The target was PilP, a type IV pilus biogenesis protein from Enterobacteriaceae.

Target sequence: MTASLPSVSEQPTSKNRKELPIIMEINGKDKRLNAVLRMADGRQTSVTTGSQLPGTSVTVKSISLSGVTLSDGTTLTF

Starting antibody Fv, numbered sequentially along each chain: VH: QVQLVQSGAEVKKPGASVKVSCKASGYTFLMRIMNWVRQAPGQGLEWMGNIYPHNGKANYNEKFKNRVTMTRDTSTSTVYMELSSLRSEDTAVYYCAREKGRLIKYWGQGTLVTVSS VL: DIVMTQSPDSLAVSLGERATINCKSSQSLLYGSPKNNFLTWYQQKPGQPPKLLIYWASTRASGVPDRFSGSGSGTDFTLTISSLQAEDVAVYYCQNGYRYPYTFGGGTKVEIK

Co-folded model of the target and the binder:
Amino acid sequence: MTASLPSVSEQPTSKNRKELPIIMEINGKDKRLNAVLRMADGRQTSVTTGSQLPGTSVTVKSISLSGVTLSDGTTLTF
Amino acid sequence: QVQLVQSGAEVKKPGASVKVSCKASGYTFLMRIMNWVRQAPGQGLEWMGNIYPHNGKANYNEKFKNRVTMTRDTSTSTVYMELSSLRSEDTAVYYCAREKGRLIKYWGQGTLVTVSS
Amino acid sequence: DIVMTQSPDSLAVSLGERATINCKSSQSLLYGSPKNNFLTWYQQKPGQPPKLLIYWASTRASGVPDRFSGSGSGTDFTLTISSLQAEDVAVYYCQNGYRYPYTFGGGTKVEIK
């Protein structure tokens, strides 16, 4: 439930899992997309494919108009 | 400037359907989610659902899920909301409203739908 | 569904005086940091669509006068008009922007006393 929270894959939700960022909007021109993310700490940051999420080894694998796929297999959606 | 221009007022009988259109301009149509919100006379605001124009996926308020259909035409930058099996309590002004950054800022002018026996 | 409850239903305030509108949500609208309260306020005048007034509980939208301020966190929120002007006569709505379905409070009608 909850279209306003990021989707969490069926991957482990262990006690050491970090709060996932929320997609605010997807922007771009000519198929060069960026995602504006709001972090649990209140920061808002813009990422592109290859960007590293702050404080982690996780990077952005792909961005589409439907959401963001991360290097750990997680998919963020609206 | 962002503009959302809706179709004109409708008068319907109970049991009929209505399809309201909302033509968008002033921004990249496929990049932004479109919401539908209604307001019965003298009453508050009620979210009906939204649609992602790029793929046509819709999220519906459960209250309406078996009666509402949201579609779009990407060639005309237009979204549609169709409500079937109309009842008198469906009399309302229906708004389309564009979302950006999870905020609904730009609203159409509203379409009055009157359902009377 | 997140139920949004506004109080009072109506409010009469003298010109230049303070108007205070309360909004409570049945579930927290806070995601982590205090900066992440998904609570929005709208102003609606007769015959017009709603106008965005405050978002993130306390951030004024562009063009909104300084006399409008929002406060609160989690489940309890307040909209304050510090010095009511004639053009502020309207119905005010709070909105849950945290989870679908988006839900609105019942509205607070503000009038000149």

All structures and effects on binding described here were computed with a model, and none was measured.

Trial 1 combined VH R102→M with VL Y98→N + Y100→I, and predicted binding was sharply reduced. VH R102 had lain against target I22, M24 and F78 and hydrogen-bonded to the I23 backbone, a bond methionine's side chain cannot supply. VL Y100 had touched target A3, while VL Y98 had no consistent partner. The variant could not be placed reliably, and the starting design remained the parent sequence.

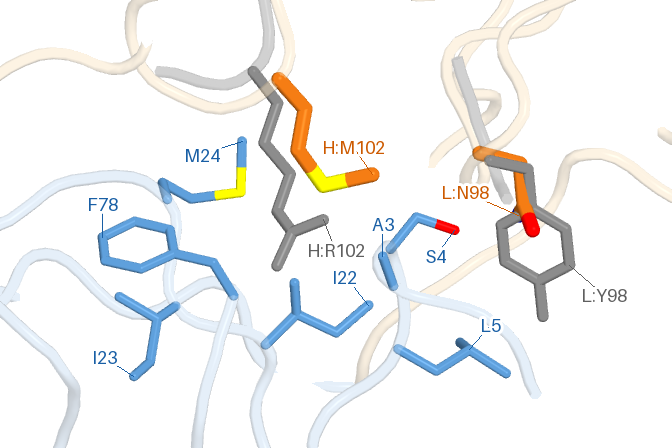
VH R102→M and VL Y98→N on the parent's pose near target I22, M24 and F78, with old side chains gray, new ones orange and target residues blue. The close-ups each come from a single predicted structure, whose polar contacts are dashed; the discussion ignores those that don't recur across predictions.

In trial 2, VH G101→L reduced predicted binding. Glycine in this CDR-H3 position had only grazed target M24 and E25, whereas leucine packed against both and reached V36. However, the pose shifted. VH R32 gained a salt bridge to target E25 but lost its hydrogen bonds to N27 and the I26 backbone, which may have outweighed the added packing.

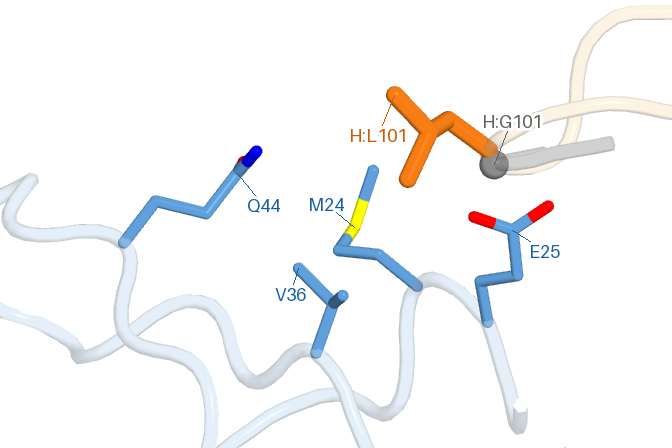
VH G101→L beside target M24, E25 and V36.

Trial 3 tested VL K35→P, which greatly reduced predicted binding and left the pose uncertain. The lysine had only brushed target R38 and G42, so lost contacts explain little. Proline restricts the backbone and may have distorted CDR-L1, where neighbouring VL S33 and N36 hydrogen-bonded to the target.

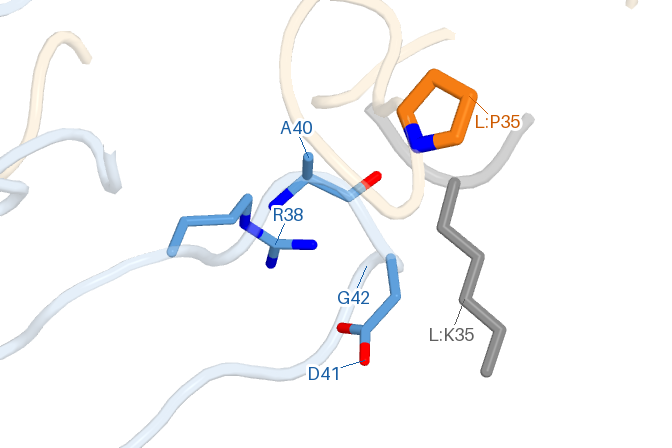
VL K35→P on the parent's pose near target R38 and G42.

With VH L30→F + I33→A and VL Y31→E in trial 4, predicted binding was much reduced, and no dependable pose emerged. VH L30 had been marginal, but VH I33 had packed on target F78. VL Y31 had covered target E19, I22 and A40 and hydrogen-bonded to the L20 backbone. Glutamate there removed a ring and put negative charge near target E19, one plausible cost among several.

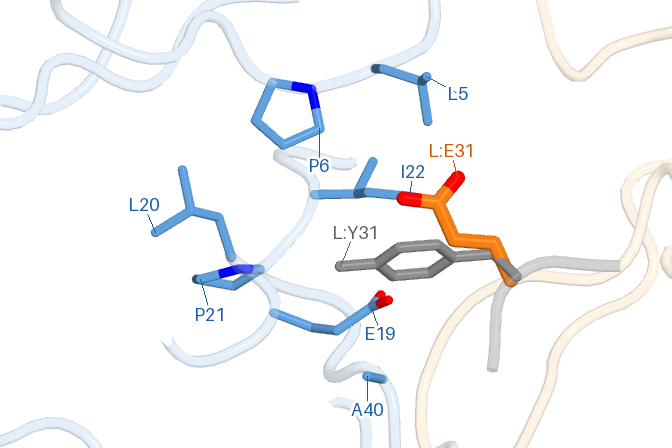
VL Y31→E on the parent's pose near target E19, L20, I22 and A40.

Trial 5 introduced VL S33→Q + R99→D + Y100→F, and the reduction in predicted binding was large. VL S33 had nestled against the target's A40–D41 loop, sharing a backbone hydrogen bond with A40, so glutamine may have been too bulky. VL R99 and Y100 had been near target L5 and A3, respectively. Without a trustworthy pose, the cause stayed open.

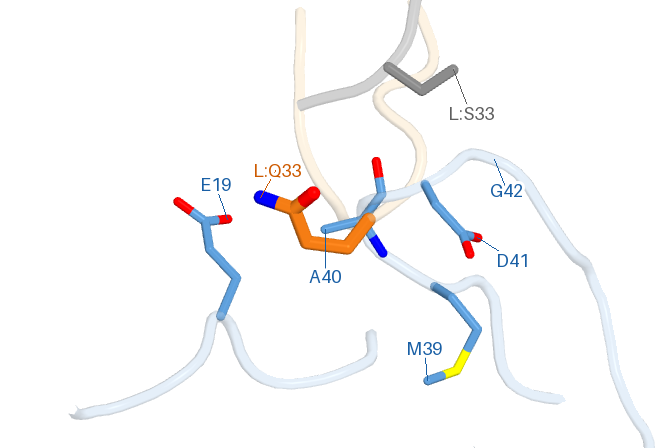
VL S33→Q on the parent's pose near target A40 and D41.

For trial 6, VL G32→M + S33→T + Y100→M strongly reduced predicted binding. The first two mutations enlarged small CDR-L1 residues beside target A40, and the third removed the ring next to target A3. Crowding was possible, although the model settled on no clear arrangement.

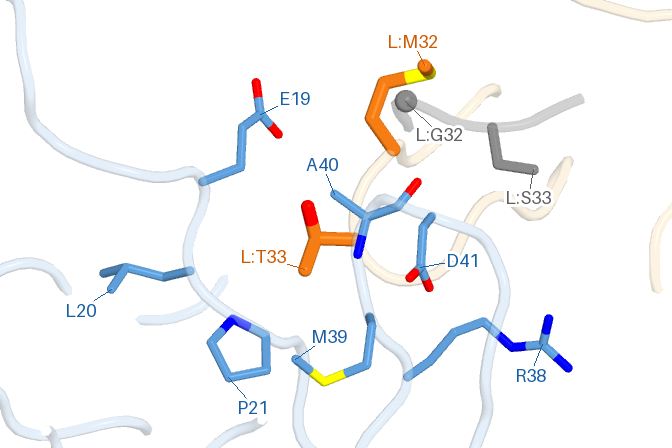
VL G32→M and S33→T on the parent's pose near target M39, A40 and D41.

Trial 7 paired VH N55→L with VL Y31→F, and predicted binding was markedly reduced. VH N55 had scarcely reached target S66. Phenylalanine kept the ring at VL 31 but lacked the hydroxyl, the likely donor to the target L20 backbone. No reliable pose was obtained, and the two effects could not be separated.

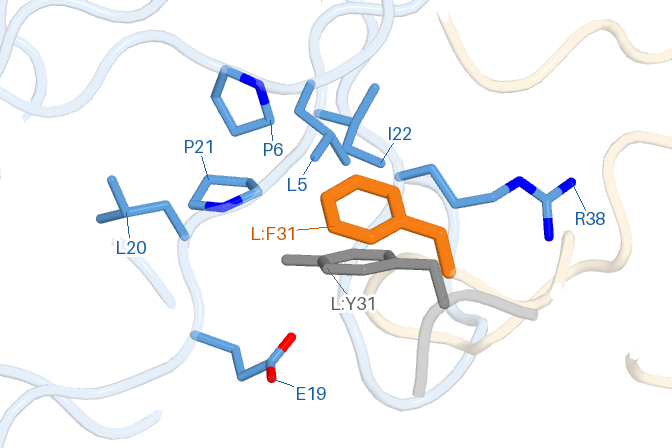
VL Y31→F on the parent's pose near target E19, L20 and I22.

In trial 8, VL G32→K + F38→P + Y100→K left predicted binding severely reduced and the complex poorly defined. VL F38 had rested on target I22, a nonpolar contact that proline would struggle to reproduce. The lysines also brought charge near target A40 and A3, whose side chains could not balance it.

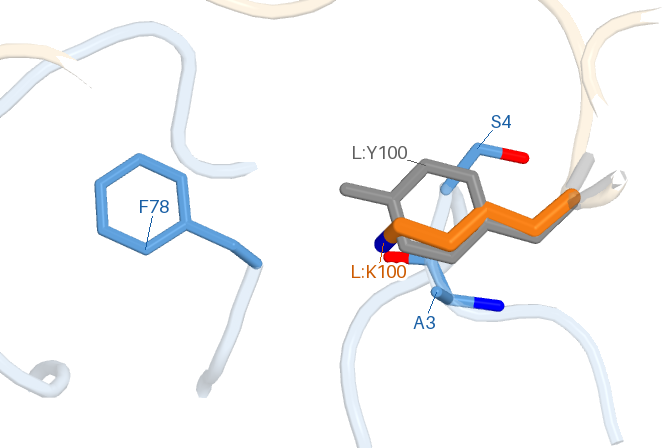
VL Y100→K on the parent's pose near target A3 and S4.

Trial 9 brought together VH R102→W and VL W56→I + R99→Y, with a large reduction in predicted binding. Tryptophan may have been unable to copy the way flexible VH R102 reached the target I23 backbone. Isoleucine also replaced the broad VL W56 ring that had lain on target M24 and R38. No convincing pose was available to test either explanation.

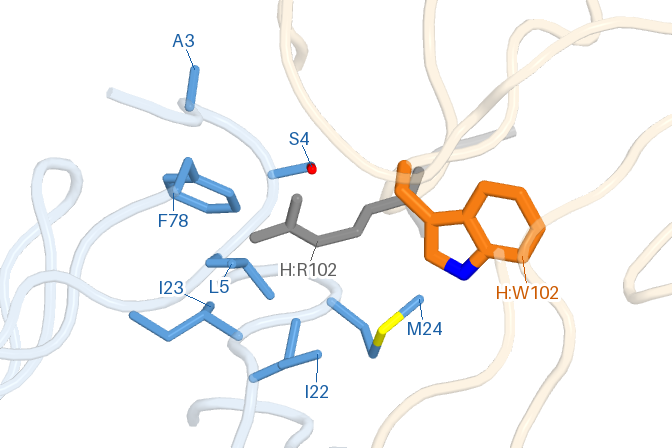
VH R102→W on the parent's pose near target I22, I23, M24 and F78.

In trial 10, VH I33→L improved predicted binding, and the variant became the parent sequence. Leucine actually touched target F78 less than isoleucine had, and VH R102 lost its packing on target I22 and F78. The gains lay elsewhere: VH Y52 packed on target L65 and hydrogen-bonded to its backbone, while VL N36 bonded to the target A40 backbone. Moving the side chain's branch point may have let nearby residues settle more favorably.

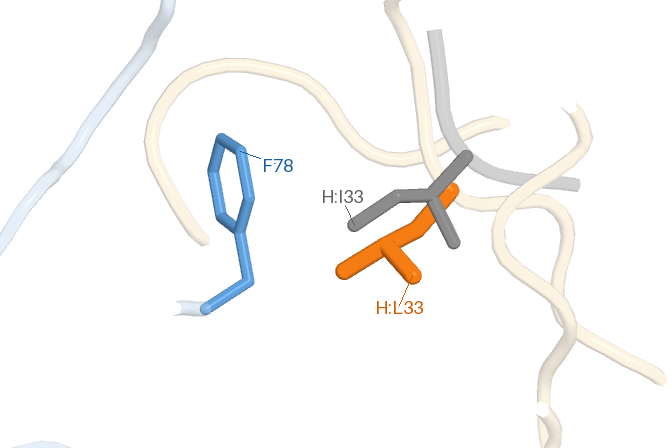
VH I33→L beside target F78.

Trial 11 made VH Y52→Q and VL Y31→F, which greatly reduced predicted binding relative to the new parent sequence. VH Y52 had bridged target L65 and F78, and glutamine offered far less nonpolar surface for that job. VL 31 again lost its hydroxyl, but the pose was too uncertain to show what followed.

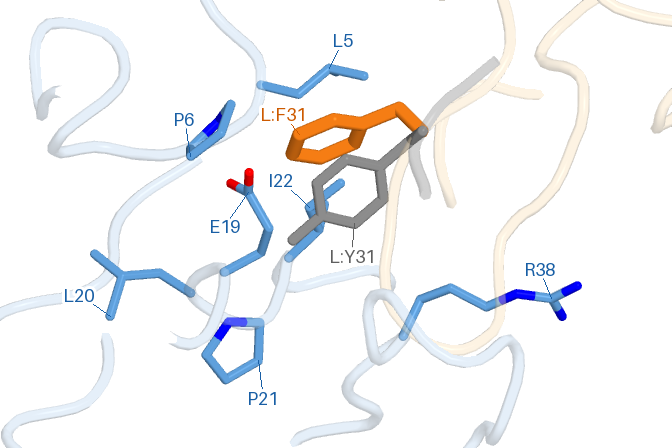
VL Y31→F on the parent's pose near target E19, L20 and I22.

Trial 12 combined VH M31→L with VL Y31→F + W56→Q, and predicted binding was sharply reduced. VH M31 had spanned target I26, N27 and L65, whereas the shorter leucine kept only L65. VL F31 lost the hydrogen bond to target L20 but extended its packing to L20, R38 and M39. VL Q56 exchanged packing on target M24 and R38 for a hydrogen bond to R38. Nearby, VL K35 and N36 lost bonds to target R38 and A40, respectively.

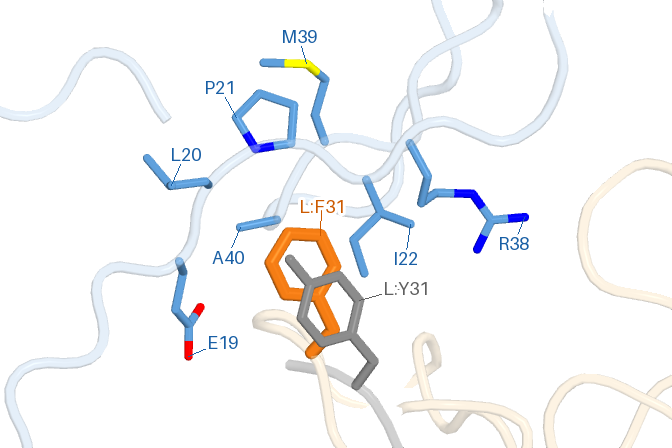
VL Y31→F among target E19, I22, R38, M39 and A40.

With VH G101→H and VL Y100→L in trial 13, predicted binding was much reduced. In this parent sequence, VH G101 shared a backbone hydrogen bond with target M24, which a rigid histidine ring may have disturbed. VL Y100 lost its ring beside target A3 at the same time, and the variant's placement was unreliable.

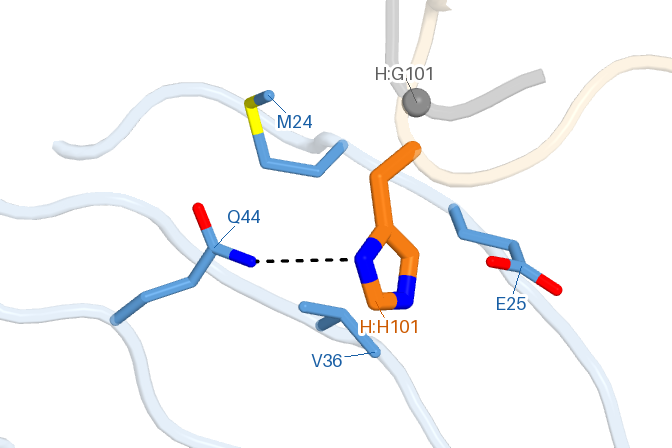
VH G101→H near target M24, E25 and V36.

Trial 14 tested VH M31→L + G101→V, giving strongly reduced predicted binding and no well-defined pose. Leucine may again have lacked methionine's reach toward target I26 and N27. Valine branches right next to the backbone and could have hindered the approach of VH 101 to target M24.

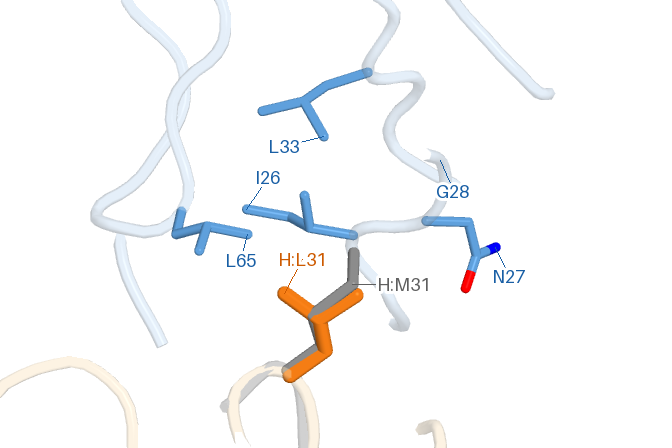
VH M31→L on the parent's pose near target I26, N27 and L65.

In trial 15, VH R32→W and VL S33→P markedly reduced predicted binding. Both residues had made hydrogen bonds, VH R32 to target I26 and N27, and VL S33 to target A40 and D41. Tryptophan has fewer donors than arginine and proline lacks a backbone NH, so either could have contributed, though the pose was too doubtful to tell.

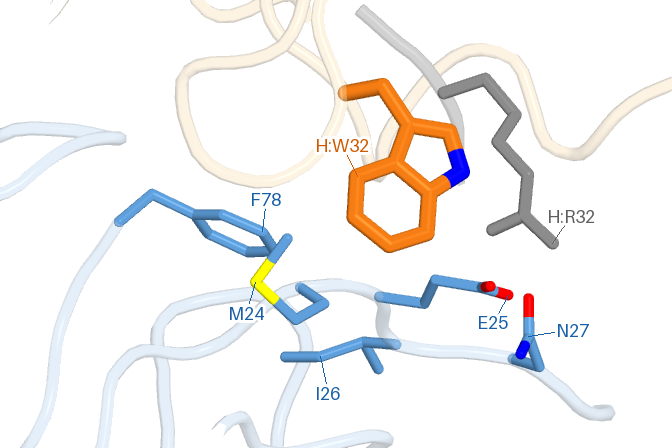
VH R32→W near target E25, I26 and N27.

Trial 16 introduced VH R32→V + G101→N, and predicted binding was severely reduced. Valine's side chain could not replace the arginine's bonds to target I26 and N27, while asparagine put a polar group near nonpolar target M24 and V36. These remained inferences, as no dependable complex emerged.

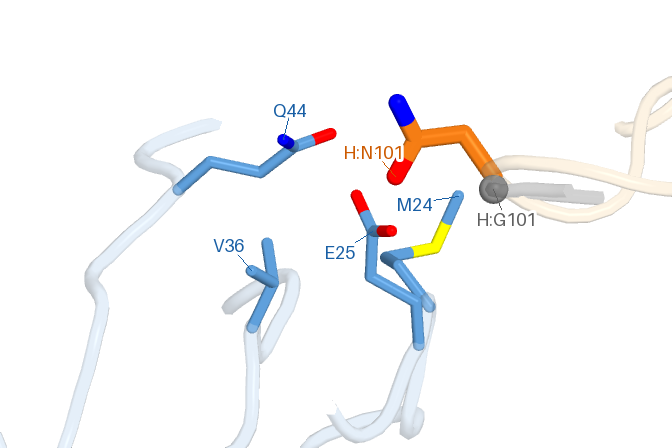
VH G101→N near target M24, E25 and V36.

Trial 17 combined VH G101→L with VL Y31→F + W56→Q, which improved predicted binding, and all three were carried forward. The pose shifted, and VH L101 packed on target M24, E25 and V36, with a backbone hydrogen bond to E25 replacing glycine's to M24. VL F31 gave up the bond to target L20 but added packing on R38 and M39. VL Q56 left target M24 and hydrogen-bonded to R38.

Each of these mutations had appeared in a less favorable variant, so context mattered. The same VL pair had accompanied VH M31→L in trial 12, and VH G101→L had stood alone in trial 2, before VH I33→L. Perhaps leucine took over the coverage of target M24 that VL W56 had provided, but no trial isolated that effect.

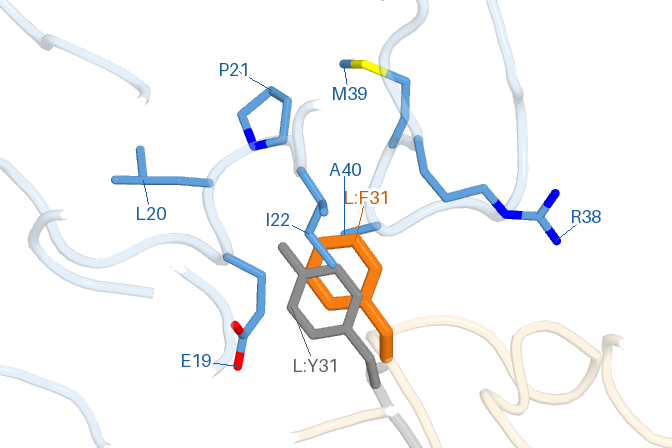
VL Y31→F beside target E19, I22, R38, M39 and A40.

In trial 18, VH K105→Y and VL S33→A improved predicted binding, and both were kept. VL A33 lost serine's hydrogen bond to the target D41 backbone but still packed on D41 and kept the backbone bond with A40, suggesting that the hydroxyl was dispensable. Neither residue at VH 105 contacted the target consistently, so the contacts did not explain the gain.

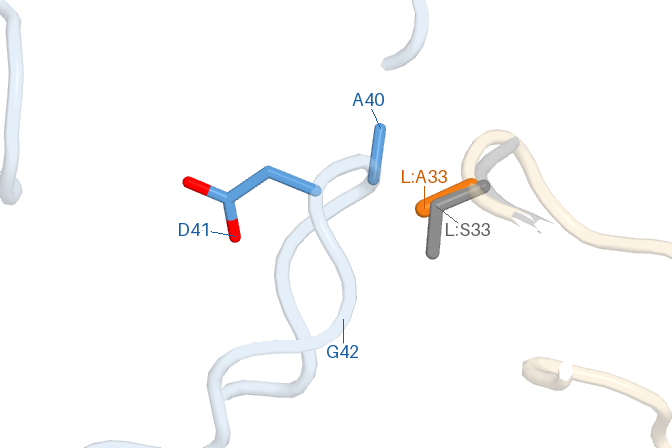
VL S33→A beside target A40 and D41.

This variant was the best overall, with a confidently modelled interface and greatly improved predicted binding over the start. It carried VH I33→L + G101→L + K105→Y and VL Y31→F + S33→A + W56→Q.

Final sequence: VH: QVQLVQSGAEVKKPGASVKVSCKASGYTFLMRLMNWVRQAPGQGLEWMGNIYPHNGKANYNEKFKNRVTMTRDTSTSTVYMELSSLRSEDTAVYYCAREKLRLIYYWGQGTLVTVSS VL: DIVMTQSPDSLAVSLGERATINCKSSQSLLFGAPKNNFLTWYQQKPGQPPKLLIYQASTRASGVPDRFSGSGSGTDFTLTISSLQAEDVAVYYCQNGYRYPYTFGGGTKVEIK

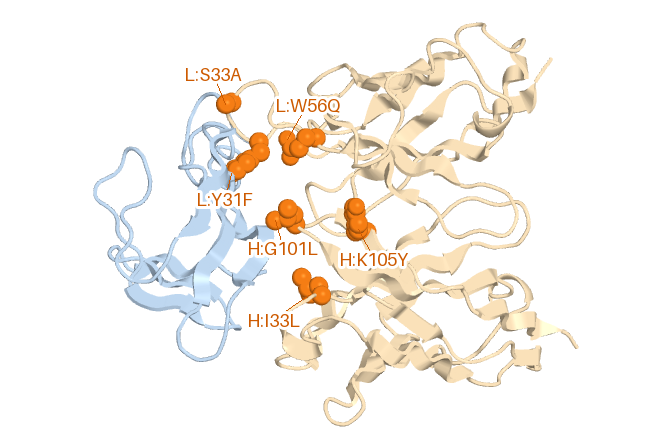
The final complex, with the target pale blue, the binder pale orange and side chains that differ from the start as orange spheres.

The predictions favored a binder that paired nonpolar packing with hydrogen bonds along the target's I22–N27 strand. Arginine at VH 32 bonded to target I26 and N27 and formed a salt bridge with E25, while arginine at VH 102 reached the I23 backbone and lay over M24 and F78. Leucine at VH 101 covered target M24 and V36, but was favored only alongside other mutations. Around target L65, S66 and F78, the preferred set was flexible methionine at VH 31, leucine at VH 33, and rings able to hydrogen-bond at VH 52 and 54.

On the VL side, the predictions favored aromatic rings at 31 and 38 over target I22, a small residue at 33 against target A40 and D41, and amides at 36 and 56 to bond with target R38. They disfavored proline in CDR-L1, most clearly at VL 35. Variants that enlarged VL 32 or 33, or replaced VL Y100, VH M31 or either VH arginine, also fared poorly, but those mutations always came in combinations, so their individual costs remained uncertain.